Side-chain substitutions in a nanobody against a GNAT acetyltransferase

The target is a GNAT family N-acetyltransferase from Gammaproteobacteria.

Target sequence: MQPIYLRQLRRQDKASVMLLLQDPAVMRFLGPGRALSDEQAQQWFDEALRAQSRWVIAACEQDELLGFCGVKEMDGVFDFGYFLRSCYWGQGIATQACRLALQKIQHRGDLHALRVFIADDNLASQGVAKKLGWKKLAAGQHNGINGHYYRIVPIQSAT

Starting nanobody, numbered sequentially along the chain: QLQLVESGGGLVQAGGSLRLSCTASGRTYGMGWFRQGPGKEREFVARIDSFSGRTYYADSVKGRFTISRDNAKNTLYLQMNSLKSEDTAVYYCAAITSIMSIIFGKFDSWGKGTRVTVSS

Here is the predicted structure of the unmutated complex.
Amino acid sequence: MQPIYLRQLRRQDKASVMLLLQDPAVMRFLGPGRALSDEQAQQWFDEALRAQSRWVIAACEQDELLGFCGVKEMDGVFDFGYFLRSCYWGQGIATQACRLALQKIQHRGDLHALRVFIADDNLASQGVAKKLGWKKLAAGQHNGINGHYYRIVPIQSAT
Amino acid sequence: QLQLVESGGGLVQAGGSLRLSCTASGRTYGMGWFRQGPGKEREFVARIDSFSGRTYYADSVKGRFTISRDNAKNTLYLQMNSLKSEDTAVYYCAAITSIMSIIFGKFDSWGKGTRVTVSS
């Protein structure tokens, strides 16, 4: 597994962000259900630069953006999420990125009701949840997609 | 700020039908219906994507409820047929208005709701 770290989004990341948001394999599991248009992806990128809500997952060697991981606060609710360019799947990157993000959040002290929805047909993300020891809640739906919410269990390491 | 105004709720006998409406004051990336029954958390009912027009339904309403949109009137509809007592709830219109909200499908604007009561 290549070394990764978490950082803020930069303007230089635009090409990688466009590749991520316009990857049909990635977007099928996300709200749009399809790749974004050029205009939509550009608008998302500009807003993400201003908001800086979730961290960039970056490769240490070339500082390439691989995806996003972390929390966004919406109406007093913390929404933990991650997504990764499909060419980087199956390498343990999502699991390590989630560990790094949780360690950063633990240092800031507010971890109450972190949850993530994972679709039943998203076996890779279910594997990540298992490796991280997240607690599977009752079956449910997110916007008409069947799956489960998972309660995120903080990492207990001393880092 | 986007305003969403629901109408069409009321009292109906089991097996009956109702049609809910929601008028939006502006553009959206998606719209949907949620409901909150007595003593329950708010739950998803149906949505329609502004981009594709594709519809999605909760399993509990699939085949009985139909979501649709009239773009000229900027109005969302929910046709509810074969109503059951467990359909009793306050029904909320919801919208996605921010581009940042579309990635994880987070509705960021809500109406005040309209009550539907299904009597046995």
């Amino acid at each position: 597994m290549q070394p990764i770290y978490l950082r803020q989004l930069r303007r230089q990341d635009k090409a990688s962000v466009m590749l991520l948001l316009q990857d049909p394999a990635v977007m099928r599991f996300l709200g749009p259900g399809r790749a974004l248009s050029d205009e939509q992806a550009q608008q998302w990128f500009d807003e993400a630069l201003r908001a800086q809500s979730r961290w960039v997952i970056a490769a240490c060697e070339q500082d390439e953006l691989l995806g996003f991981c972390g929390v966004k606060e919406m109406d007093g609710v913390f929404d933990f999420g991650y997504f990764l360019r499909s060419c980087y799947w199956g390498q343990g990157i999502a699991t390590q990125a989630c560990r790094l993000a949780l360690q950063k959040i633990q240092h800031r002290g507010d971890l109450h009701a972190l949850r993530v929805f994972i679709a039943d047909d998203n076996l890779a993300s279910q594997g990540v949840a298992k490796k991280l020891g997240w607690k599977k809640l009752a079956a449910g739906q997110h916007n008409g997609i069947n799956g489960h919410y998972y309660r995120i269990v903080p990492i207990q390491s001393a880092t | 700020q986007l305003q969403l105004v629901e109408s069409g709720g009321g009292l109906v006998q089991a097996g009956g039908s109702l049609r809910l409406s929601c008028t939006a004051s502006g553009r959206t990336y998606g719209m949907g219906w949620f409901r909150q029954g007595p003593g329950k958390e708010r739950e998803f009912v149906a949505r329609i994507d502004s981009f594709s027009g594709r519809t999605y339904y909760a399993d509990s309403v699939k085949g009985r409820f139909t979501i649709s949109r009239d773009n000229a009137k900027n109005t969302l509809y929910l046709q509810m047929n074969s109503l059951k007592s467990e359909d009793t709830a306050v029904y909320y219109c919801a919208a996605i208005t921010s581009i940042m909200s579309i990635i994880f499908g987070k509705f960021d604007s809500w109406g005040k709701g309209t009550r539907v009561t299904v009597s046995s």

All structures and outcomes here are computed predictions, and real binding may differ.

1. What do M100T and I102E do to the starting nanobody? Prediction: Binding is expected to be much weaker. In the start, M100 rests against target W44, E47 and A48, and I102 against target P32 and L36. The variant cannot be placed reliably, perhaps because polar side chains suit these largely nonpolar contacts poorly.

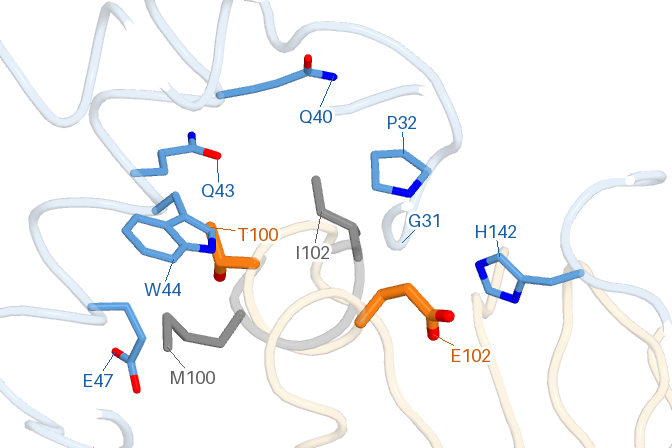
M100T and I102E near target P32, W44 and E47, with old side chains gray, new ones orange and target residues blue. Only one of the repeated predictions is pictured each time, with dashes for its possible hydrogen bonds; only those that persist from model to model count as bonds in the text.

2. How does the start respond to I103P and G105Y? Prediction: The design ranks far lower, with no dependable bound structure. Both original residues make backbone hydrogen bonds, I103 to target G31 and G105 to target N143. Proline lacks a backbone NH and tyrosine adds considerable bulk, so either could disturb this arrangement.

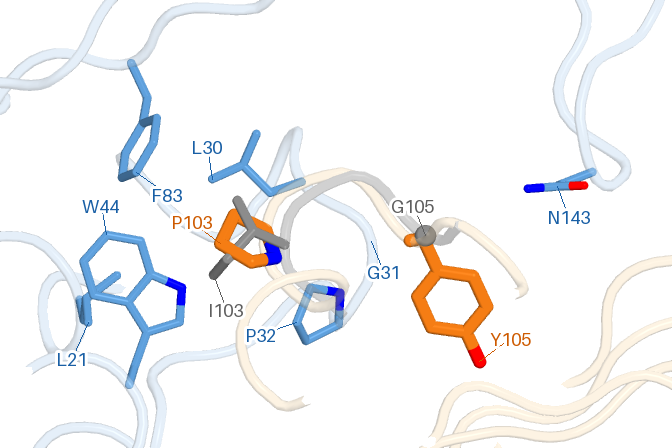
I103P and G105Y beside target G31, W44, F83 and N143.

3. What about M100L with K106T? Prediction: This is a better predicted binder, and it becomes the running best. Leucine keeps methionine's contacts with target W44, E47 and A48, possibly with less flexibility to lose. Threonine still touches target M74 and replaces the salt bridge to target D79 with a hydrogen bond. Neither substitution can be credited alone.

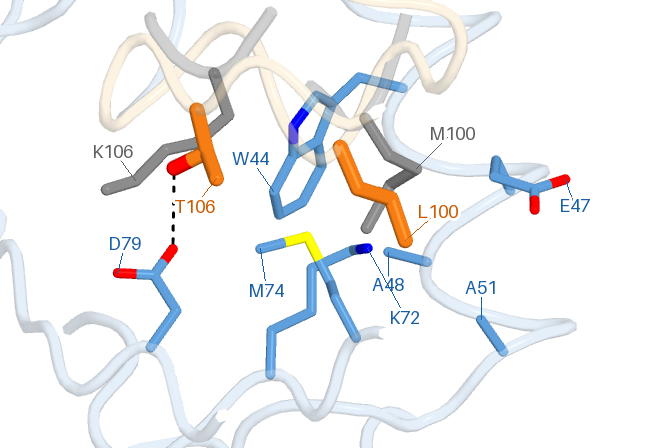
M100L and K106T with target W44, E47, A48, M74 and D79.

4. What happens when the new leucine is shortened by L100A? Prediction: The design falls far below the running best. Alanine only grazes target W44, E47 and K72, which suggests that this position needs enough reach to sit against the target helix carrying W44.

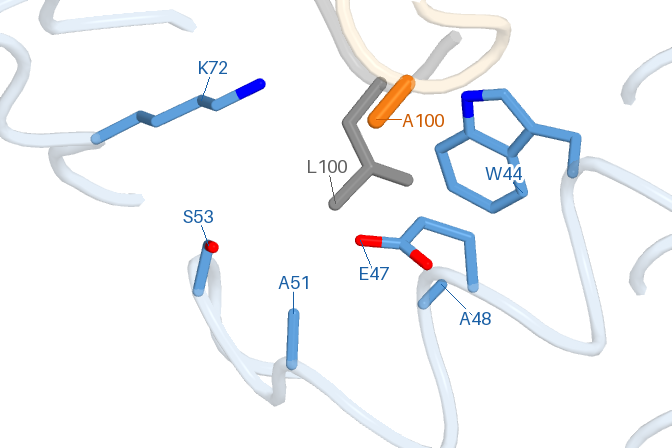
L100A facing target W44, E47, A48 and K72.

5. Where do F51T and F104Y leave the design? Prediction: It ranks lower. T51 hydrogen-bonds to target Q40, which F51 leans against. F104 nestles among target L30, R54, G81, Y82 and F83, with a backbone hydrogen bond to target H142. Tyrosine instead bonds to target R54 and touches target K72. The new polar contacts may not repay the lost packing.

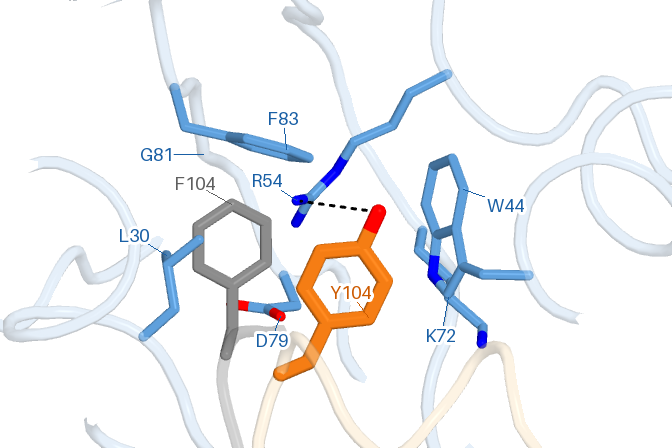
F104Y among target L30, R54, K72 and F83.

6. What does a negative charge from S101D do? Prediction: Modelled binding is stronger, making this the running best. Serine hardly reaches target K72 and M74, whereas aspartate forms a salt bridge with that lysine. The attraction apparently outweighs the like charge of target D79 nearby. Binder R47 also gains a hydrogen bond to the backbone of target G31.

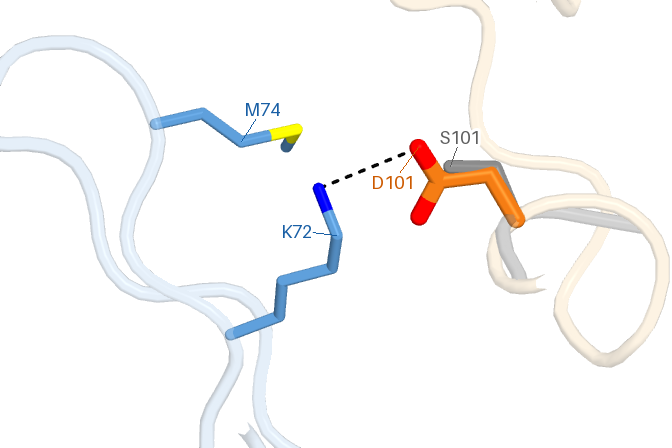
S101D next to target K72 and M74.

7. How do L100Y and F107Q fare? Prediction: They give a much poorer predicted binder, whose placement is uncertain. F107 only brushes target N143, while L100 fits against target W44, E47 and A48. An oversized ring at position 100 is therefore a plausible cause, though the pair does not isolate it.

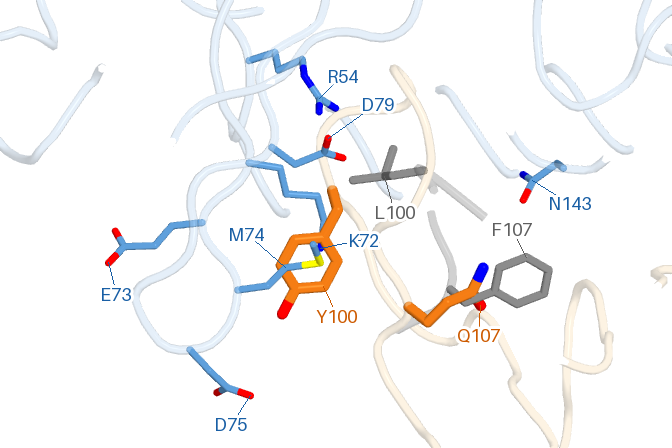
L100Y and F107Q laid onto the earlier design's pose, near target K72, M74 and N143.

8. What comes of an aromatic ring at I103F? Prediction: Computed binding is weaker. Isoleucine contacts target L30, W44 and F83. Phenylalanine keeps these and the backbone bond to target G31, and adds target L21, M27, P32 and L36. However, binder R47 loses its own bond to G31, so fitting the ring may unsettle its surroundings.

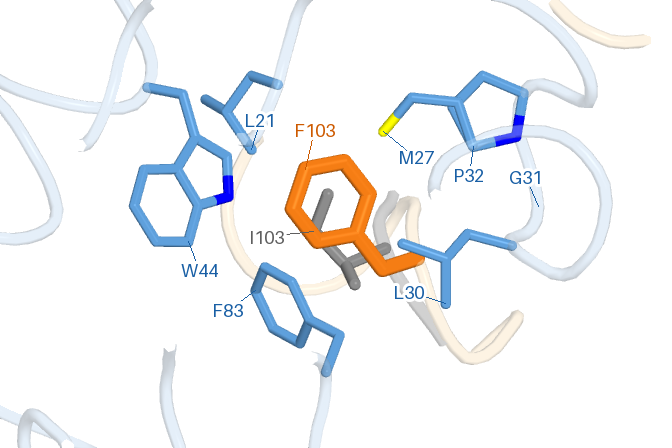
I103F amid target L21, M27, L30, W44 and F83.

9. What if I103V is paired with F104D? Prediction: The pair ranks far lower. Valine preserves isoleucine's contacts, but aspartate trades the F104 ring's packing for salt bridges to target R54 and K72, close to the negative target D79. Placing a charge in this partly nonpolar pocket probably costs more than the bridges return.

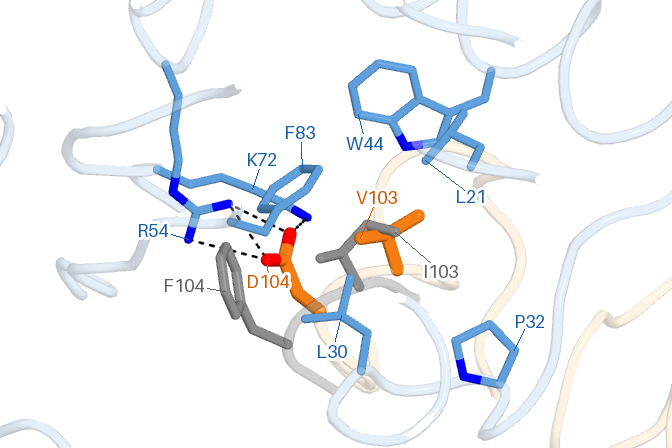
I103V and F104D with target L30, R54, K72 and F83.

10. Does side-chain branching matter in I99L and I103L? Prediction: Binding comes out much weaker in the model. L99 still meets target Q43, W44 and E47, and L103 adds target L21 and P32 to its existing partners. Binder R47 loses its bond to target G31, but the contacts do not explain so large a drop.

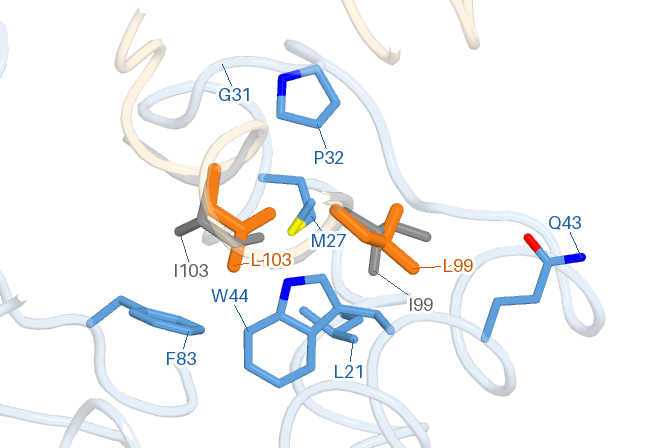
I99L and I103L near target L21, P32, Q43 and W44.

11. What is the effect of R47L with F104Y? Prediction: The result is a far poorer predicted binder. Leucine still touches target N143 but cannot make arginine's hydrogen bonds to the target backbone at G31 and N143. Tyrosine again bonds to target R54 while giving up most of the pocket. Both losses may contribute.

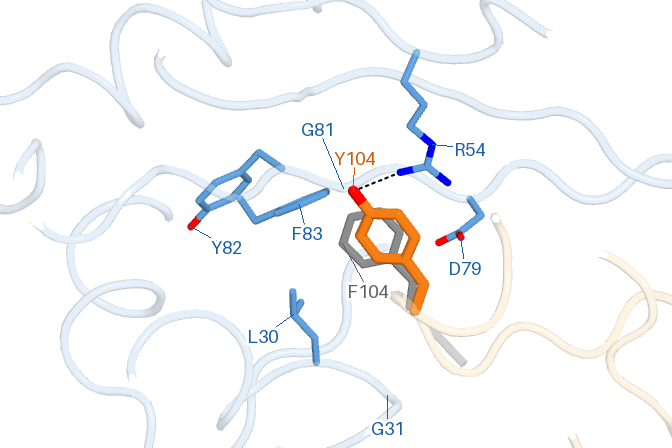
F104Y beside target L30, R54, G81 and F83.

12. How do I102M and I103V compare with the running best? Prediction: They rank lower. Methionine retains target P32 and L36, while valine exchanges target F83 for M27. Elsewhere, the bond from binder R47 to target G31 disappears. Shape seems to matter here even when the side chains stay hydrophobic.

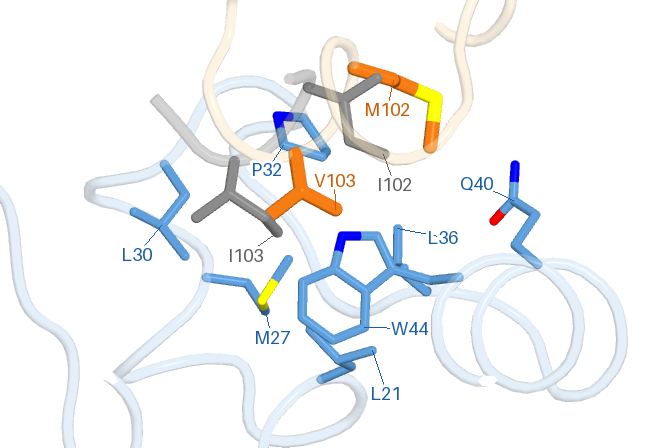
I102M and I103V near target M27, P32, L36 and W44.

13. What follows from I99A and F104P? Prediction: Expected binding is far weaker, and no reliable complex emerges. Alanine is probably too short to cover target Q43, W44 and E47 as I99 does. Proline removes the ring lying against target L30 and F83, and may distort the backbone that bonds to target H142.

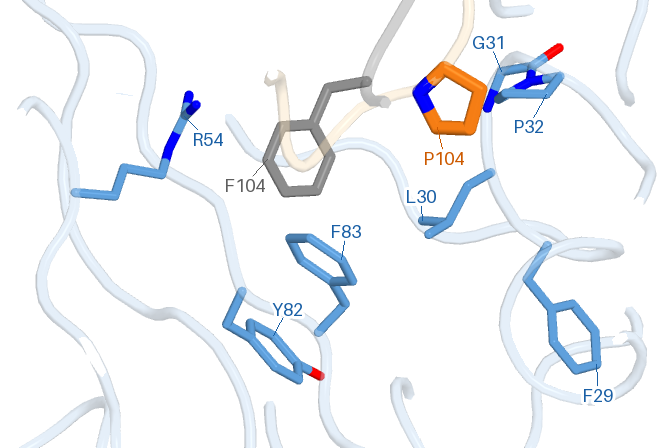
F104P overlaid on the earlier design's pose, with target L30, R54, Y82 and F83.

14. And G105V together with T106K? Prediction: This design ranks higher and takes over as the running best. Valine keeps glycine's backbone bond to target N143 and adds packing against target G31 and N143. The restored lysine regains its salt bridge to target D79. Binder D49 and S52 also pick up contacts with target P32. The gain could come from either substitution or both.

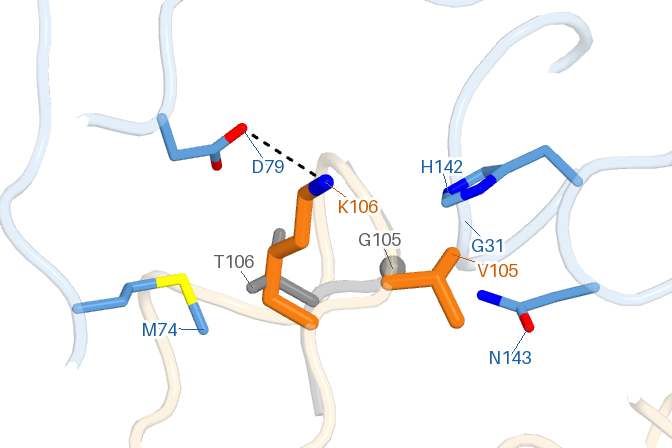
G105V and T106K with target G31, M74, D79 and N143.

15. What do R27Y and I99T bring? Prediction: The design is a much poorer predicted binder, without a trustworthy position on the target. R27 makes only glancing contact with target Q43, whereas I99 lies along target Q43, W44 and E47. The smaller, more polar threonine is thus the likelier cause.

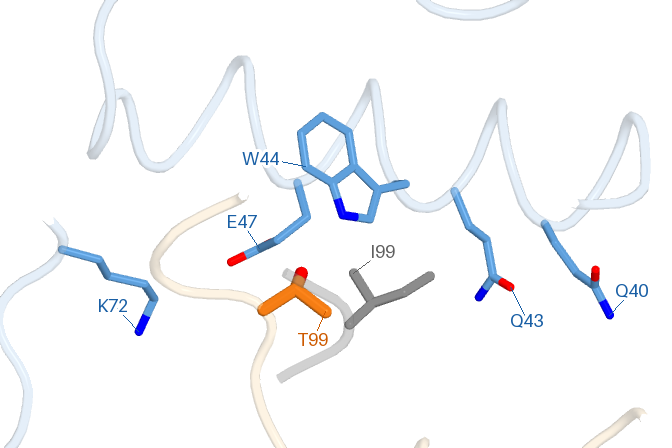
I99T laid onto the earlier design's pose, beside target Q43, W44 and E47.

16. How does L100A behave with D101, V105 and K106 in the binder? Prediction: It ranks lower, though less severely than in design 4. Leucine now contacts target W44, E47, A48 and K72, while alanine merely skims the first two. Binder F104 also loses target L30. The intervening substitutions may cushion the loss.

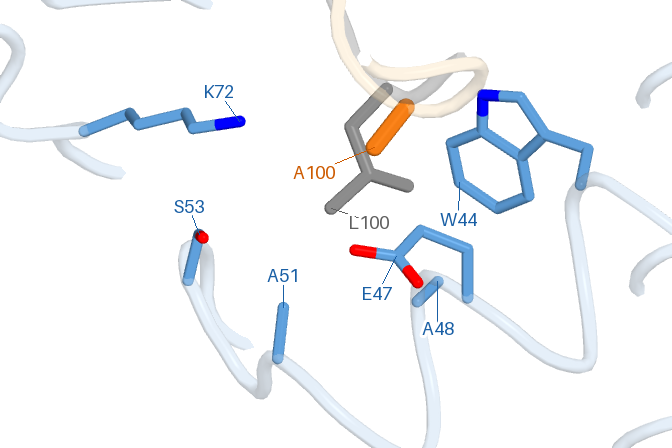
L100A opposite target W44, E47, A48 and K72.

17. What happens with D49S and L100K? Prediction: Modelled binding is much weaker, and the bound arrangement is unresolved. D49 touches target P32, which serine may not reach. Lysine might seem a match for target E47, but it would also put a positive charge near target K72 and replace leucine's nonpolar contact with target W44.

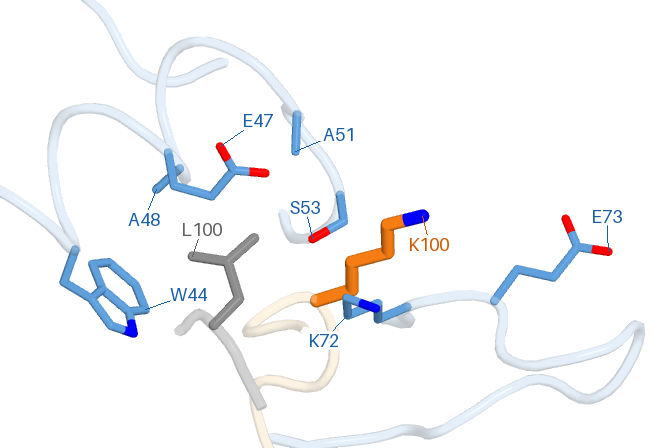
L100K superimposed on the earlier design's pose, near target W44, E47 and K72.

18. Where do the binder substitutions R54H and F104K land? Prediction: They rank far below the running best, with no credible placement. Binder R54 hydrogen-bonds to the backbone of target G33, which the shorter histidine may miss. Lysine would replace the F104 ring with a positive charge beside the target's own R54, a likely source of repulsion.

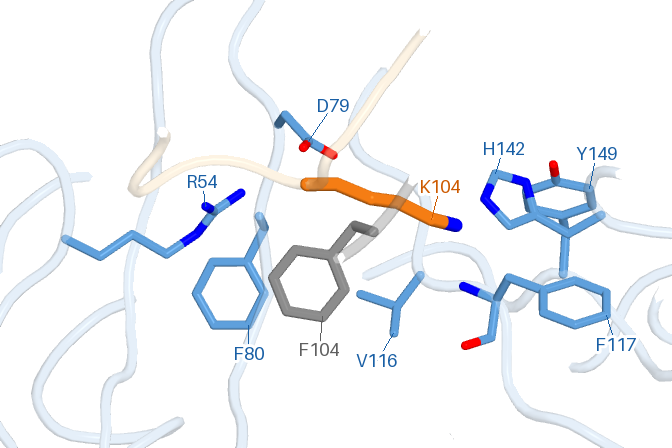
F104K set onto the earlier design's pose, with target R54, D79 and H142.

The best design overall is design 14, which ranks far above the start. It carries M100L, S101D and G105V, with position 106 back at its original lysine.

Final sequence: QLQLVESGGGLVQAGGSLRLSCTASGRTYGMGWFRQGPGKEREFVARIDSFSGRTYYADSVKGRFTISRDNAKNTLYLQMNSLKSEDTAVYYCAAITSILDIIFVKFDSWGKGTRVTVSS

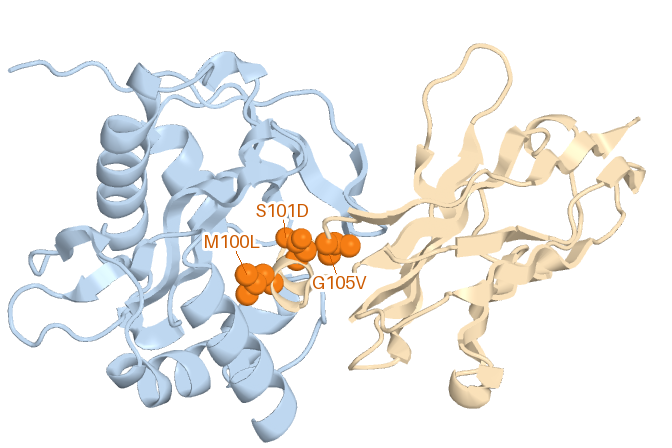
The final complex, with the target pale blue, the binder pale orange and the M100L, S101D and G105V side chains as orange spheres.

The predictions favor an interface carried by binder residues 99 to 106. Medium-sized aliphatic side chains, I99 and L100, suit the target helix around W44, and I102 covers target P32. Isoleucine appears to fit position 103 best, between target L30, W44 and F83, while position 104 favors phenylalanine in the neighboring pocket.

Around this hydrophobic core, the favored design pairs D101 with target K72 and K106 with target D79, and sets V105 against target G31 and N143, although the separate worth of V105 and K106 is unknown. It also keeps the backbone hydrogen bonds of positions 103 to 105, and those from binder R47 and R54 to the target backbone.

The predictions argue most directly against alanine at 100 and phenylalanine at 103. Paired substitutions also caution against polar or charged replacements in the core, proline at 103 or 104, and tyrosine at 104. Extra contacts or salt bridges seem to help only when the existing fit survives.